# Residue replacements in a nanobody against thymidine kinase

The target was thymidine kinase: MKYVGRLDVEMGGMFSGKSEELIRKCRRAEIAGNKVQVFKPKLDDRYSDTEVVTHYGRSIECEVVTNSQDLYRRVQPDTSVVAIDEVQFFDDRIYEIIMHLKRDKGIDVIVAGLDMWASGEPVMIVAKLAAVSNDVQKFHAVCQDTGEDAYISYCTVEKDGDVLVGGTDKYIALSEKAYLKRLNK

Starting nanobody, numbered sequentially rather than by an antibody scheme: DVQLVESGGGLVQPGGSLRLSCAYSGSNISNGGIDWYRQAPGKERELVAGISKSYNSYADSTNYADSVKGRFTISRDSAKNTVYLQMNSLKPEDTAVYYCNALVVRAGDIYDYWGQGTQVTVSS

The predicted pose of the binder on its target:
């Protein structure tokens, strides 16, 4: 009988705790004796770090990969858990590769990714993975303007037509109400 | 059932340009992804550039190794079933055999197709 892996999705905005949950699950898998590989995508406008680092200082070693196929080629034969941070920055091959790892290789897969773009529009690859996953957690931060639950990663700098990668220097967490106020609605 | 054929390699001076072509066949590739790899003597194959589709549009999604960003451009002509790698500002360290590659996922299996490669030599 062939083992079929799990797919767990940790989704939410920036500052929401999704990467902390990814790290937590990876550490528990290591304690249970699993070989874990953690991947993140290479980001264009920053030095790629070999760690997944949370805003609260937790970290785990990771492999920085250029695209979905690069990720697949780095999965070792004895790996039983694959974790992928920032999954929304991979190309569309990531879906089929995740499903292959899960269904055909019997690997447990944990993904973390944005649920919404700064515009409030859904991040489609993360939504698709959530729909076919065994478990989904949707995280939120605290709204900087109001203190209520925040779902929007609002860009505080003028948009130049591109998605900007950054942390607290470029983005803040807002509730939908606070977001709409900033758009003058 | 997938075939990949590279062409366009050759000898070029530093600072020069070449355009590599990868002609592909097989119905499963038309909307899938194709990557360029290279292998210098005594080194492992390394990813150079990839092209695939975006979930948010029908536009192609491209990616590049840091060593070639700003110098190389990958593109696709679907009518000709061909992927191109435009290589500008070539450096001696770009000397390698260049391969195009398609990784095709099918039910229960993954198939890894490689071309035969084309030599690029950057030398004065």
């Amino acid at each position: 009988m062939k083992y079929v892996g799990r797919l767990d999705v940790e989704m939410g905005g920036m500052f929401s705790g999704k990467s902390e949950e990814l790290i937590r699950k990876c550490r528990r898998a290591e304690i249970a004796g699993n070989k874990v590989q953690v991947f993140k995508p290479k980001l264009d406008d920053r030095y790629s770090d070999t760690e997944v680092v949370t805003h609260y200082g937790r970290s785990i070693e990771c492999e920085v990969v250029t695209n979905s196929q690069d990720l697949y080629r780095r999965v070792q034969p004895d790996t039983s858990v694959v974790a992928i941070d920032e999954v929304q920055f991979f190309d569309d091959r990531i879906y089929e590769i995740i499903m292959h790892l899960k269904r055909d290789k019997g690997i447990d897969v944990i993904v973390a990714g944005l649920d919404m773009w700064a515009s409030g529009e859904p991040v489609m690859i993360v939504a698709k993975l959530a729909a076919v996953s065994n478990d989904v957690q949707k995280f939120h931060a605290v709204c900087q303007d109001t203190g209520e639950d925040a779902y929007i990663s609002y860009c505080t700098v003028e948009k130049d037509g591109d998605v900007l990668v950054g942390g607290t220097d470029k983005y803040i967490a807002l509730s939908e109400k606070a977001y709409l106020k900033r758009l003058n609605k | 059932d997938v075939q990949l054929v590279e062409s366009g390699g050759g000898l070029v001076q530093p600072g020069g340009s070449l355009r590599l072509s990868c002609a592909y066949s097989g119905s499963n590739i038309s909307n899938g992804g194709i990557d360029w790899y290279r292998q210098a003597p005594g080194k492992e194959r390394e990813l150079v550039a990839g092209i695939s589709k975006s979930y948010n549009s029908y536009a192609d999604s491209t990616n590049y190794a840091d060593s070639v960003k700003g110098r190389f451009t990958i593109s696709r002509d679907s009518a000709k079933n061909t992927v191109y790698l435009q290589m500008n500002s070539l450096k001696p360290e770009d000397t390698a055999v260049y391969y195009c590659n398609a990784l095709v996922v099918r039910a229960g299996d993954i198939y890894d197709y490689w071309g035969q490669g084309t030599q690029v030599t950057v030398s004065s």

All structures and changes in binding were predicted computationally, and none was measured.

## p.Ser52Arg

Binder Ser52, in CDR2, lay against target Asp91. With arginine there, predicted affinity was far lower, and the starting design remained the reference. No reliable binding pose emerged. Although the nearby target residues included acids, the site probably lacked room for so long a side chain.

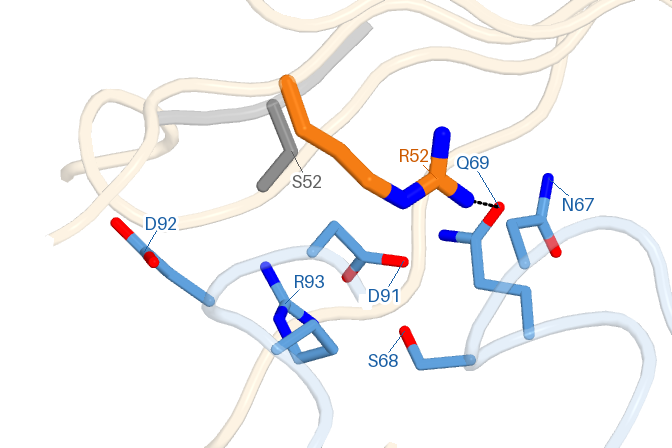
The p.Ser52Arg site near target Asp91, Asp92 and Arg93, with the old side chain in gray, the new in orange and target residues in blue. Dashes in these pictures mark polar contacts in a single prediction; the text follows the consensus of the predictions, so the two can differ.

## p.Asn56Tyr

Binder Asn56, in CDR2, only grazed target Trp117 and Met124. The tyrosine variant was predicted to bind about equally well and was not kept. Its ring rested on target Phe89 and Trp117, but this aromatic contact brought no evident advantage.

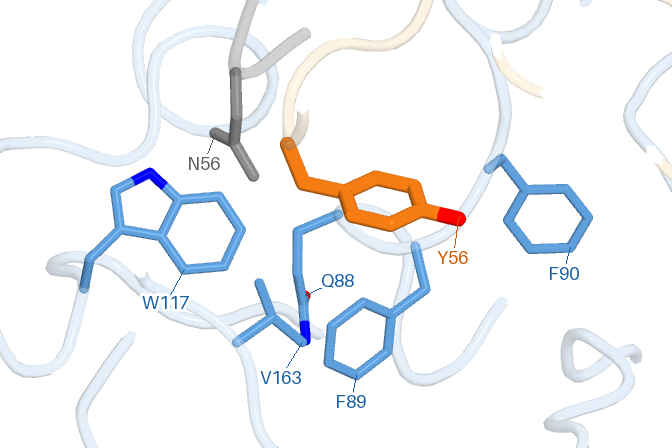
The p.Asn56Tyr site near target Phe89 and Trp117, with the old binder superimposed on the new pose.

## p.Asp112Tyr

In CDR3, binder Asp112 formed a salt bridge with target Arg73. Tyrosine left predicted affinity essentially unchanged, so aspartate stayed. The ring lay against target Gln69, Tyr72 and Arg73, and this packing may have offset the lost charge pair.

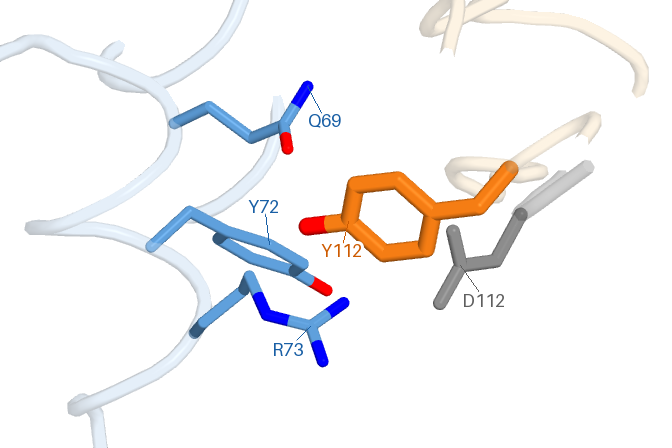
The p.Asp112Tyr replacement beside target Gln69, Tyr72 and Arg73.

## p.Leu103Met

Binder Leu103, in CDR3, touched target Gln69. The calculation favored methionine, and this variant became the reference. Met103 contacted target Gln69, Tyr72 and Arg73 and made a backbone hydrogen bond to Gln69, while binder Tyr55 gained a hydrogen bond to target Lys128. The flexible, unbranched side chain probably fitted this helical surface more closely than leucine.

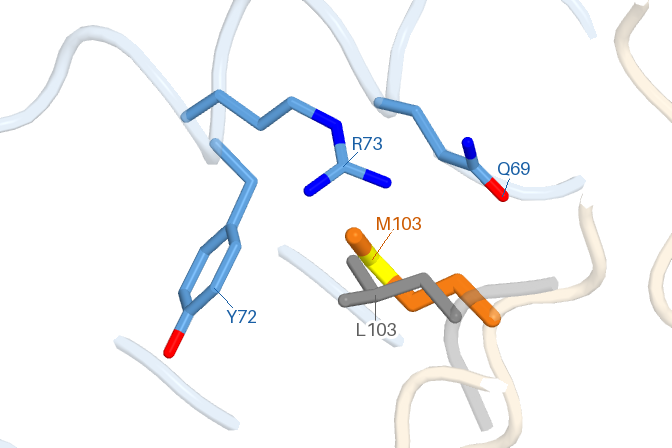
The p.Leu103Met replacement with target Gln69, Tyr72 and Arg73.

## p.Met103Tyr and p.Val105Tyr

Two binder CDR3 residues became tyrosine: Met103, which lay along target Gln69, Tyr72 and Arg73, and Val105, which touched Glu96. The variant was predicted to bind worse and was dropped. Tyr103 met target Gln69 and Ile97 but lost the backbone hydrogen bond and the packing against Tyr72 and Arg73. Tyr105 reached target Glu96 and His100. The rigid rings may have fitted poorly, though neither could be blamed individually.

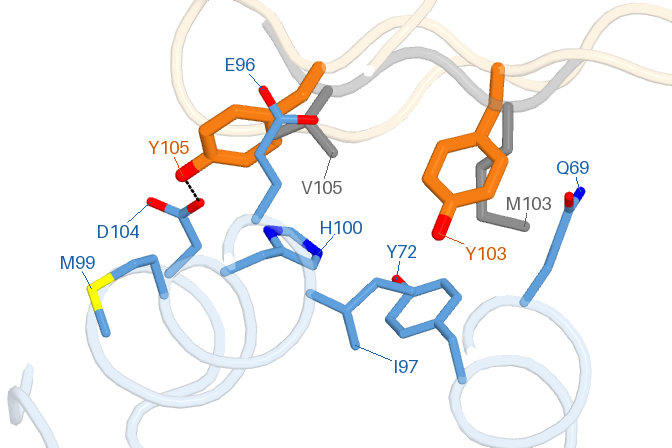
The p.Met103Tyr and p.Val105Tyr replacements among target Gln69, Tyr72, Glu96, Ile97 and His100.

## p.Ser52Gly and p.Asp109Ser

In the reference, binder Ser52 hydrogen-bonded to target Asp91 and Asp92, while binder Asp109, in CDR3, brushed target His100 and Asp104. Replacing both made little difference to predicted binding, and neither change was retained. Gly52 had no persistent contact and Ser109 remained peripheral, suggesting that the Ser52 hydrogen bonds were dispensable.

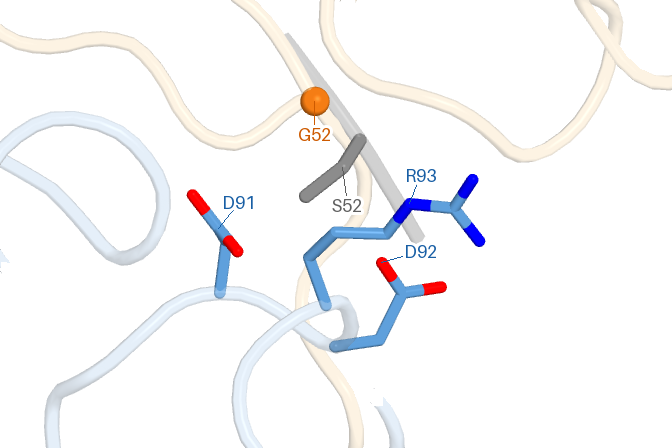
The p.Ser52Gly replacement near target Asp91, Asp92 and Arg93.

## p.Gly50Asn

Binder Gly50, in CDR2, made marginal contact with target Asn67. Asparagine was strongly disfavored by the calculation, and glycine stayed. The variant could not be placed reliably on the target, possibly because the added side chain crowded the interface or disturbed CDR2.

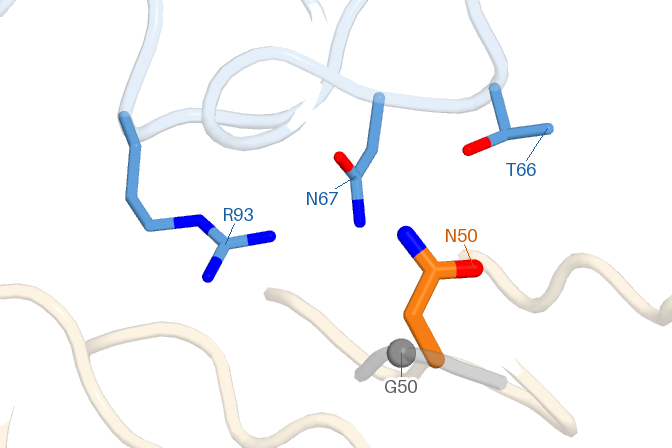
The p.Gly50Asn site with target Thr66, Asn67 and Arg93.

## p.Asn56Asp

Binder Asn56 now rested on target Trp117 and hydrogen-bonded to the Met124 backbone. Predicted affinity was higher with aspartate, which joined Met103 in the reference. Asp56 kept the backbone bond, added a hydrogen bond to target Trp117 and packed against Trp117, Val123 and Met124. A carboxylate accepts hydrogen bonds through both oxygens, which probably suited the indole and backbone NH donors here.

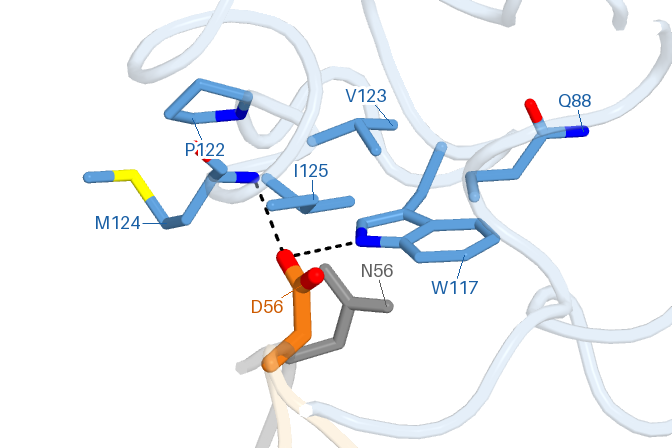
The p.Asn56Asp replacement beside target Trp117, Val123 and Met124.

## p.Gly33Trp and p.Met103Lys

Binder Gly33, in CDR1, scarcely reached target Arg93, whereas binder Met103 contacted target Gln69, Tyr72 and Arg73. With tryptophan and lysine in their respective places, the variant was predicted to bind far worse and was discarded. It had no dependable pose. Crowding by tryptophan or repulsion between lysine and the target's arginines was plausible, but the two could not be separated.

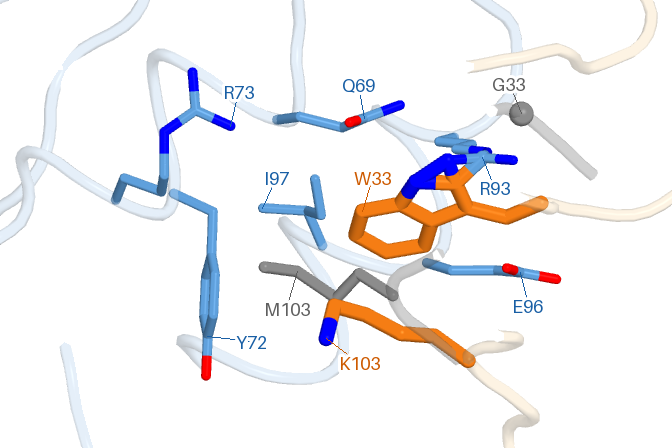
The p.Gly33Trp and p.Met103Lys sites with target Gln69, Tyr72, Arg73 and Arg93.

## p.Val105Ile and p.Ile110Val

In the binder's CDR3, Val105 touched target Glu96, and Ile110 lay against target Tyr72 and His100. The double variant was predicted to bind better and became the reference. Ile105 contacted target Ile97 and His100 as well as Glu96, and Val110 kept both partners, although binder Trp114 lost contact with target Arg73. The longer reach of Ile105 may have helped, but neither replacement was tested alone.

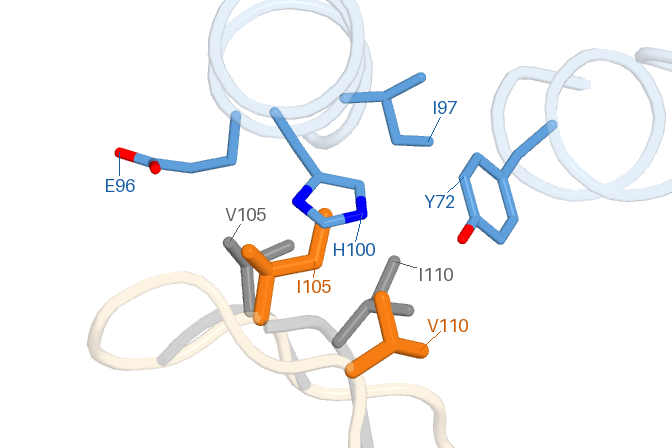
The p.Val105Ile and p.Ile110Val replacements with target Tyr72, Glu96, Ile97 and His100.

## p.Ser52Gly and p.Ser54Asn

In the binder's CDR2, Ser52 touched target Asp91 and hydrogen-bonded to Asp92, which Ser54 only skimmed. The calculation was indifferent to the paired replacements, so the reference stood. Neither new residue held a lasting contact, again suggesting that the Ser52 hydroxyl contributed little.

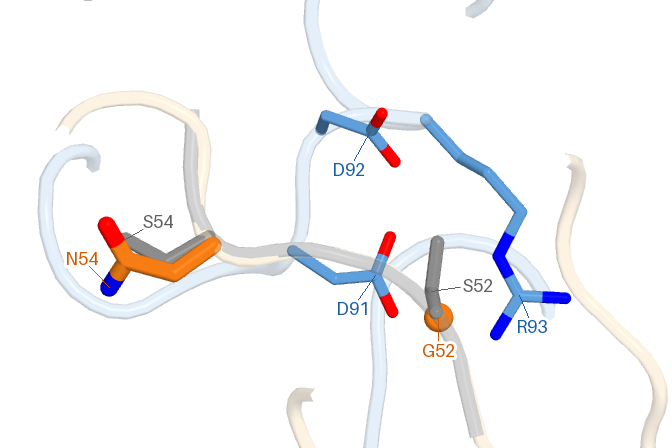
The p.Ser52Gly and p.Ser54Asn replacements near target Asp91, Asp92 and Arg93.

## p.Asp35Tyr

Binder Asp35, in CDR1, hydrogen-bonded to target Asn67 and Gln69 and formed a salt bridge with Arg93. Predicted affinity was much lower with tyrosine, which was not adopted. The ring still touched target Asn67 and Gln69, but the hydrogen bonds and salt bridge were gone. Packing apparently could not substitute for this polar network.

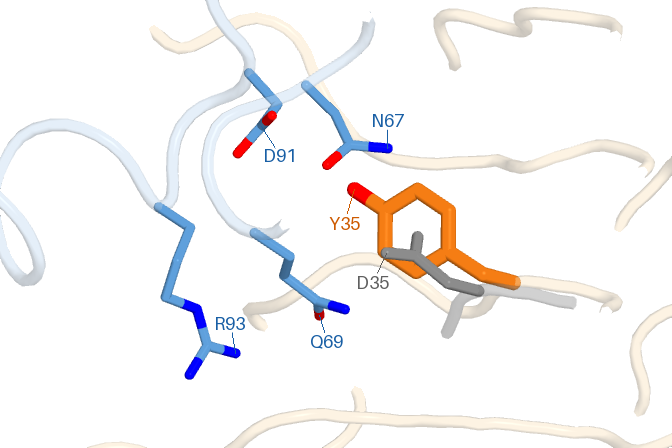
The p.Asp35Tyr replacement among target Asn67, Gln69 and Arg93.

## p.Asn28Ser and p.Val104Leu

Binder Asn28, in CDR1, and Val104, in CDR3, had no consistent target partners. The variant carrying serine and leucine was predicted to bind much like the reference and was set aside. The new residues did not engage the target either, which probably explained the result.

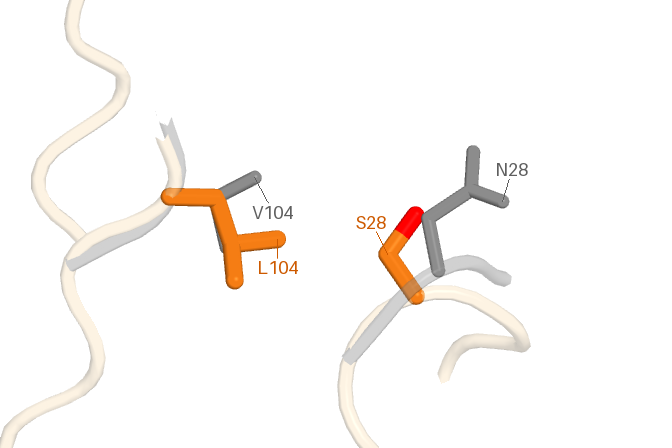
The p.Asn28Ser and p.Val104Leu replacements, with no target residue close enough to draw.

## p.Ser57Thr

Binder Ser57, in CDR2, made no sustained contact with the target. Threonine was neither favored nor disfavored by the calculation, and serine stayed. Thr57 also found no partner, so its extra methyl group presumably had no target surface to cover.

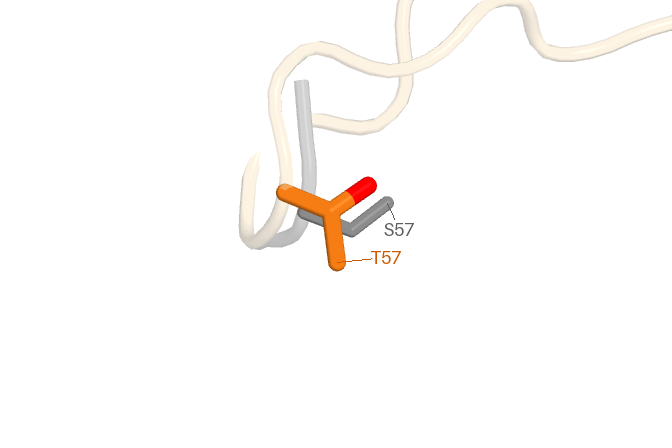
The p.Ser57Thr replacement, with no target residue in drawing range.

## p.Ser54Asn

Binder Ser54, in glancing contact with target Asp92, was next replaced alone. Predicted affinity was similar, and the reference was retained. Asn54 formed no stable contact, consistent with a position at the edge of the interface.

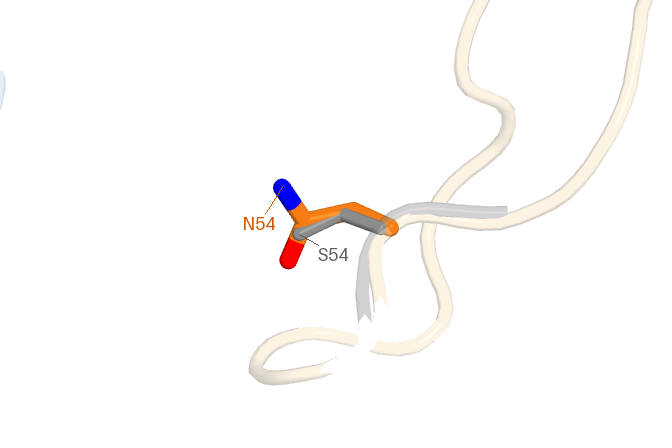
The p.Ser54Asn replacement, with no target residue near enough to show.

## p.Asp56Asn

Binder Asp56, which hydrogen-bonded to target Trp117 and the Met124 backbone and touched Val123, was returned to asparagine. The calculation disfavored the reversal, so aspartate remained. Asn56 lost both hydrogen bonds and only brushed target Met124, supporting the inference that this site preferred a carboxylate to an amide.

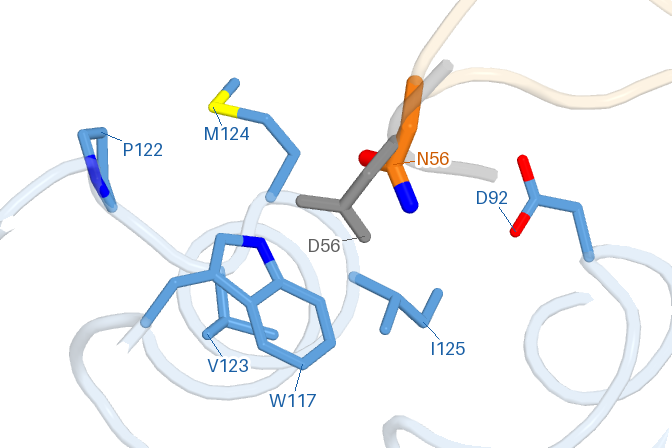
The p.Asp56Asn replacement beside target Trp117, Val123 and Met124.

## The design combining p.Asn56Asp, p.Leu103Met, p.Val105Ile and p.Ile110Val

The best design carried these four replacements. It was predicted to bind far better than the starting nanobody, and its interface was modelled with confidence.

Final sequence: DVQLVESGGGLVQPGGSLRLSCAYSGSNISNGGIDWYRQAPGKERELVAGISKSYDSYADSTNYADSVKGRFTISRDSAKNTVYLQMNSLKPEDTAVYYCNAMVIRAGDVYDYWGQGTQVTVSS

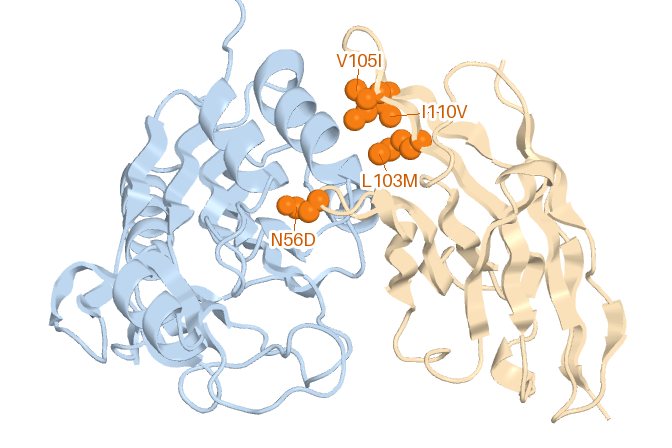
The final complex, with the target in pale blue, the binder in pale orange and side chains that differ from the start as orange spheres.

## What the predictions favored

The predictions favored binder carboxylates at two polar sites: Asp35 against target Asn67, Gln69 and Arg93, and Asp56 against target Trp117 and the Met124 backbone. Binder Asp112 seemed less critical, since tyrosine served about as well beside target Arg73.

Against the helical surface formed by target Gln69, Tyr72, Glu96, Ile97 and His100, the calculation preferred medium-sized, nonaromatic hydrophobic side chains in CDR3: Met103, and Ile105 together with Val110. Binder Tyr37, Leu47, Lys53, Tyr55, Asn63, Asp66, Lys69 and Asn101 also contacted the target but were never varied, so their requirements remained unknown.

The predictions also favored keeping glycine at binder position 50 and a small residue at 52. Changes to avoid in the binder were Tyr35, Asn50 and Arg52, along with the pairs Tyr103 with Tyr105 and Trp33 with Lys103. Variants involving the peripheral binder positions 28, 54, 57, 104 and 109 offered no predicted gain.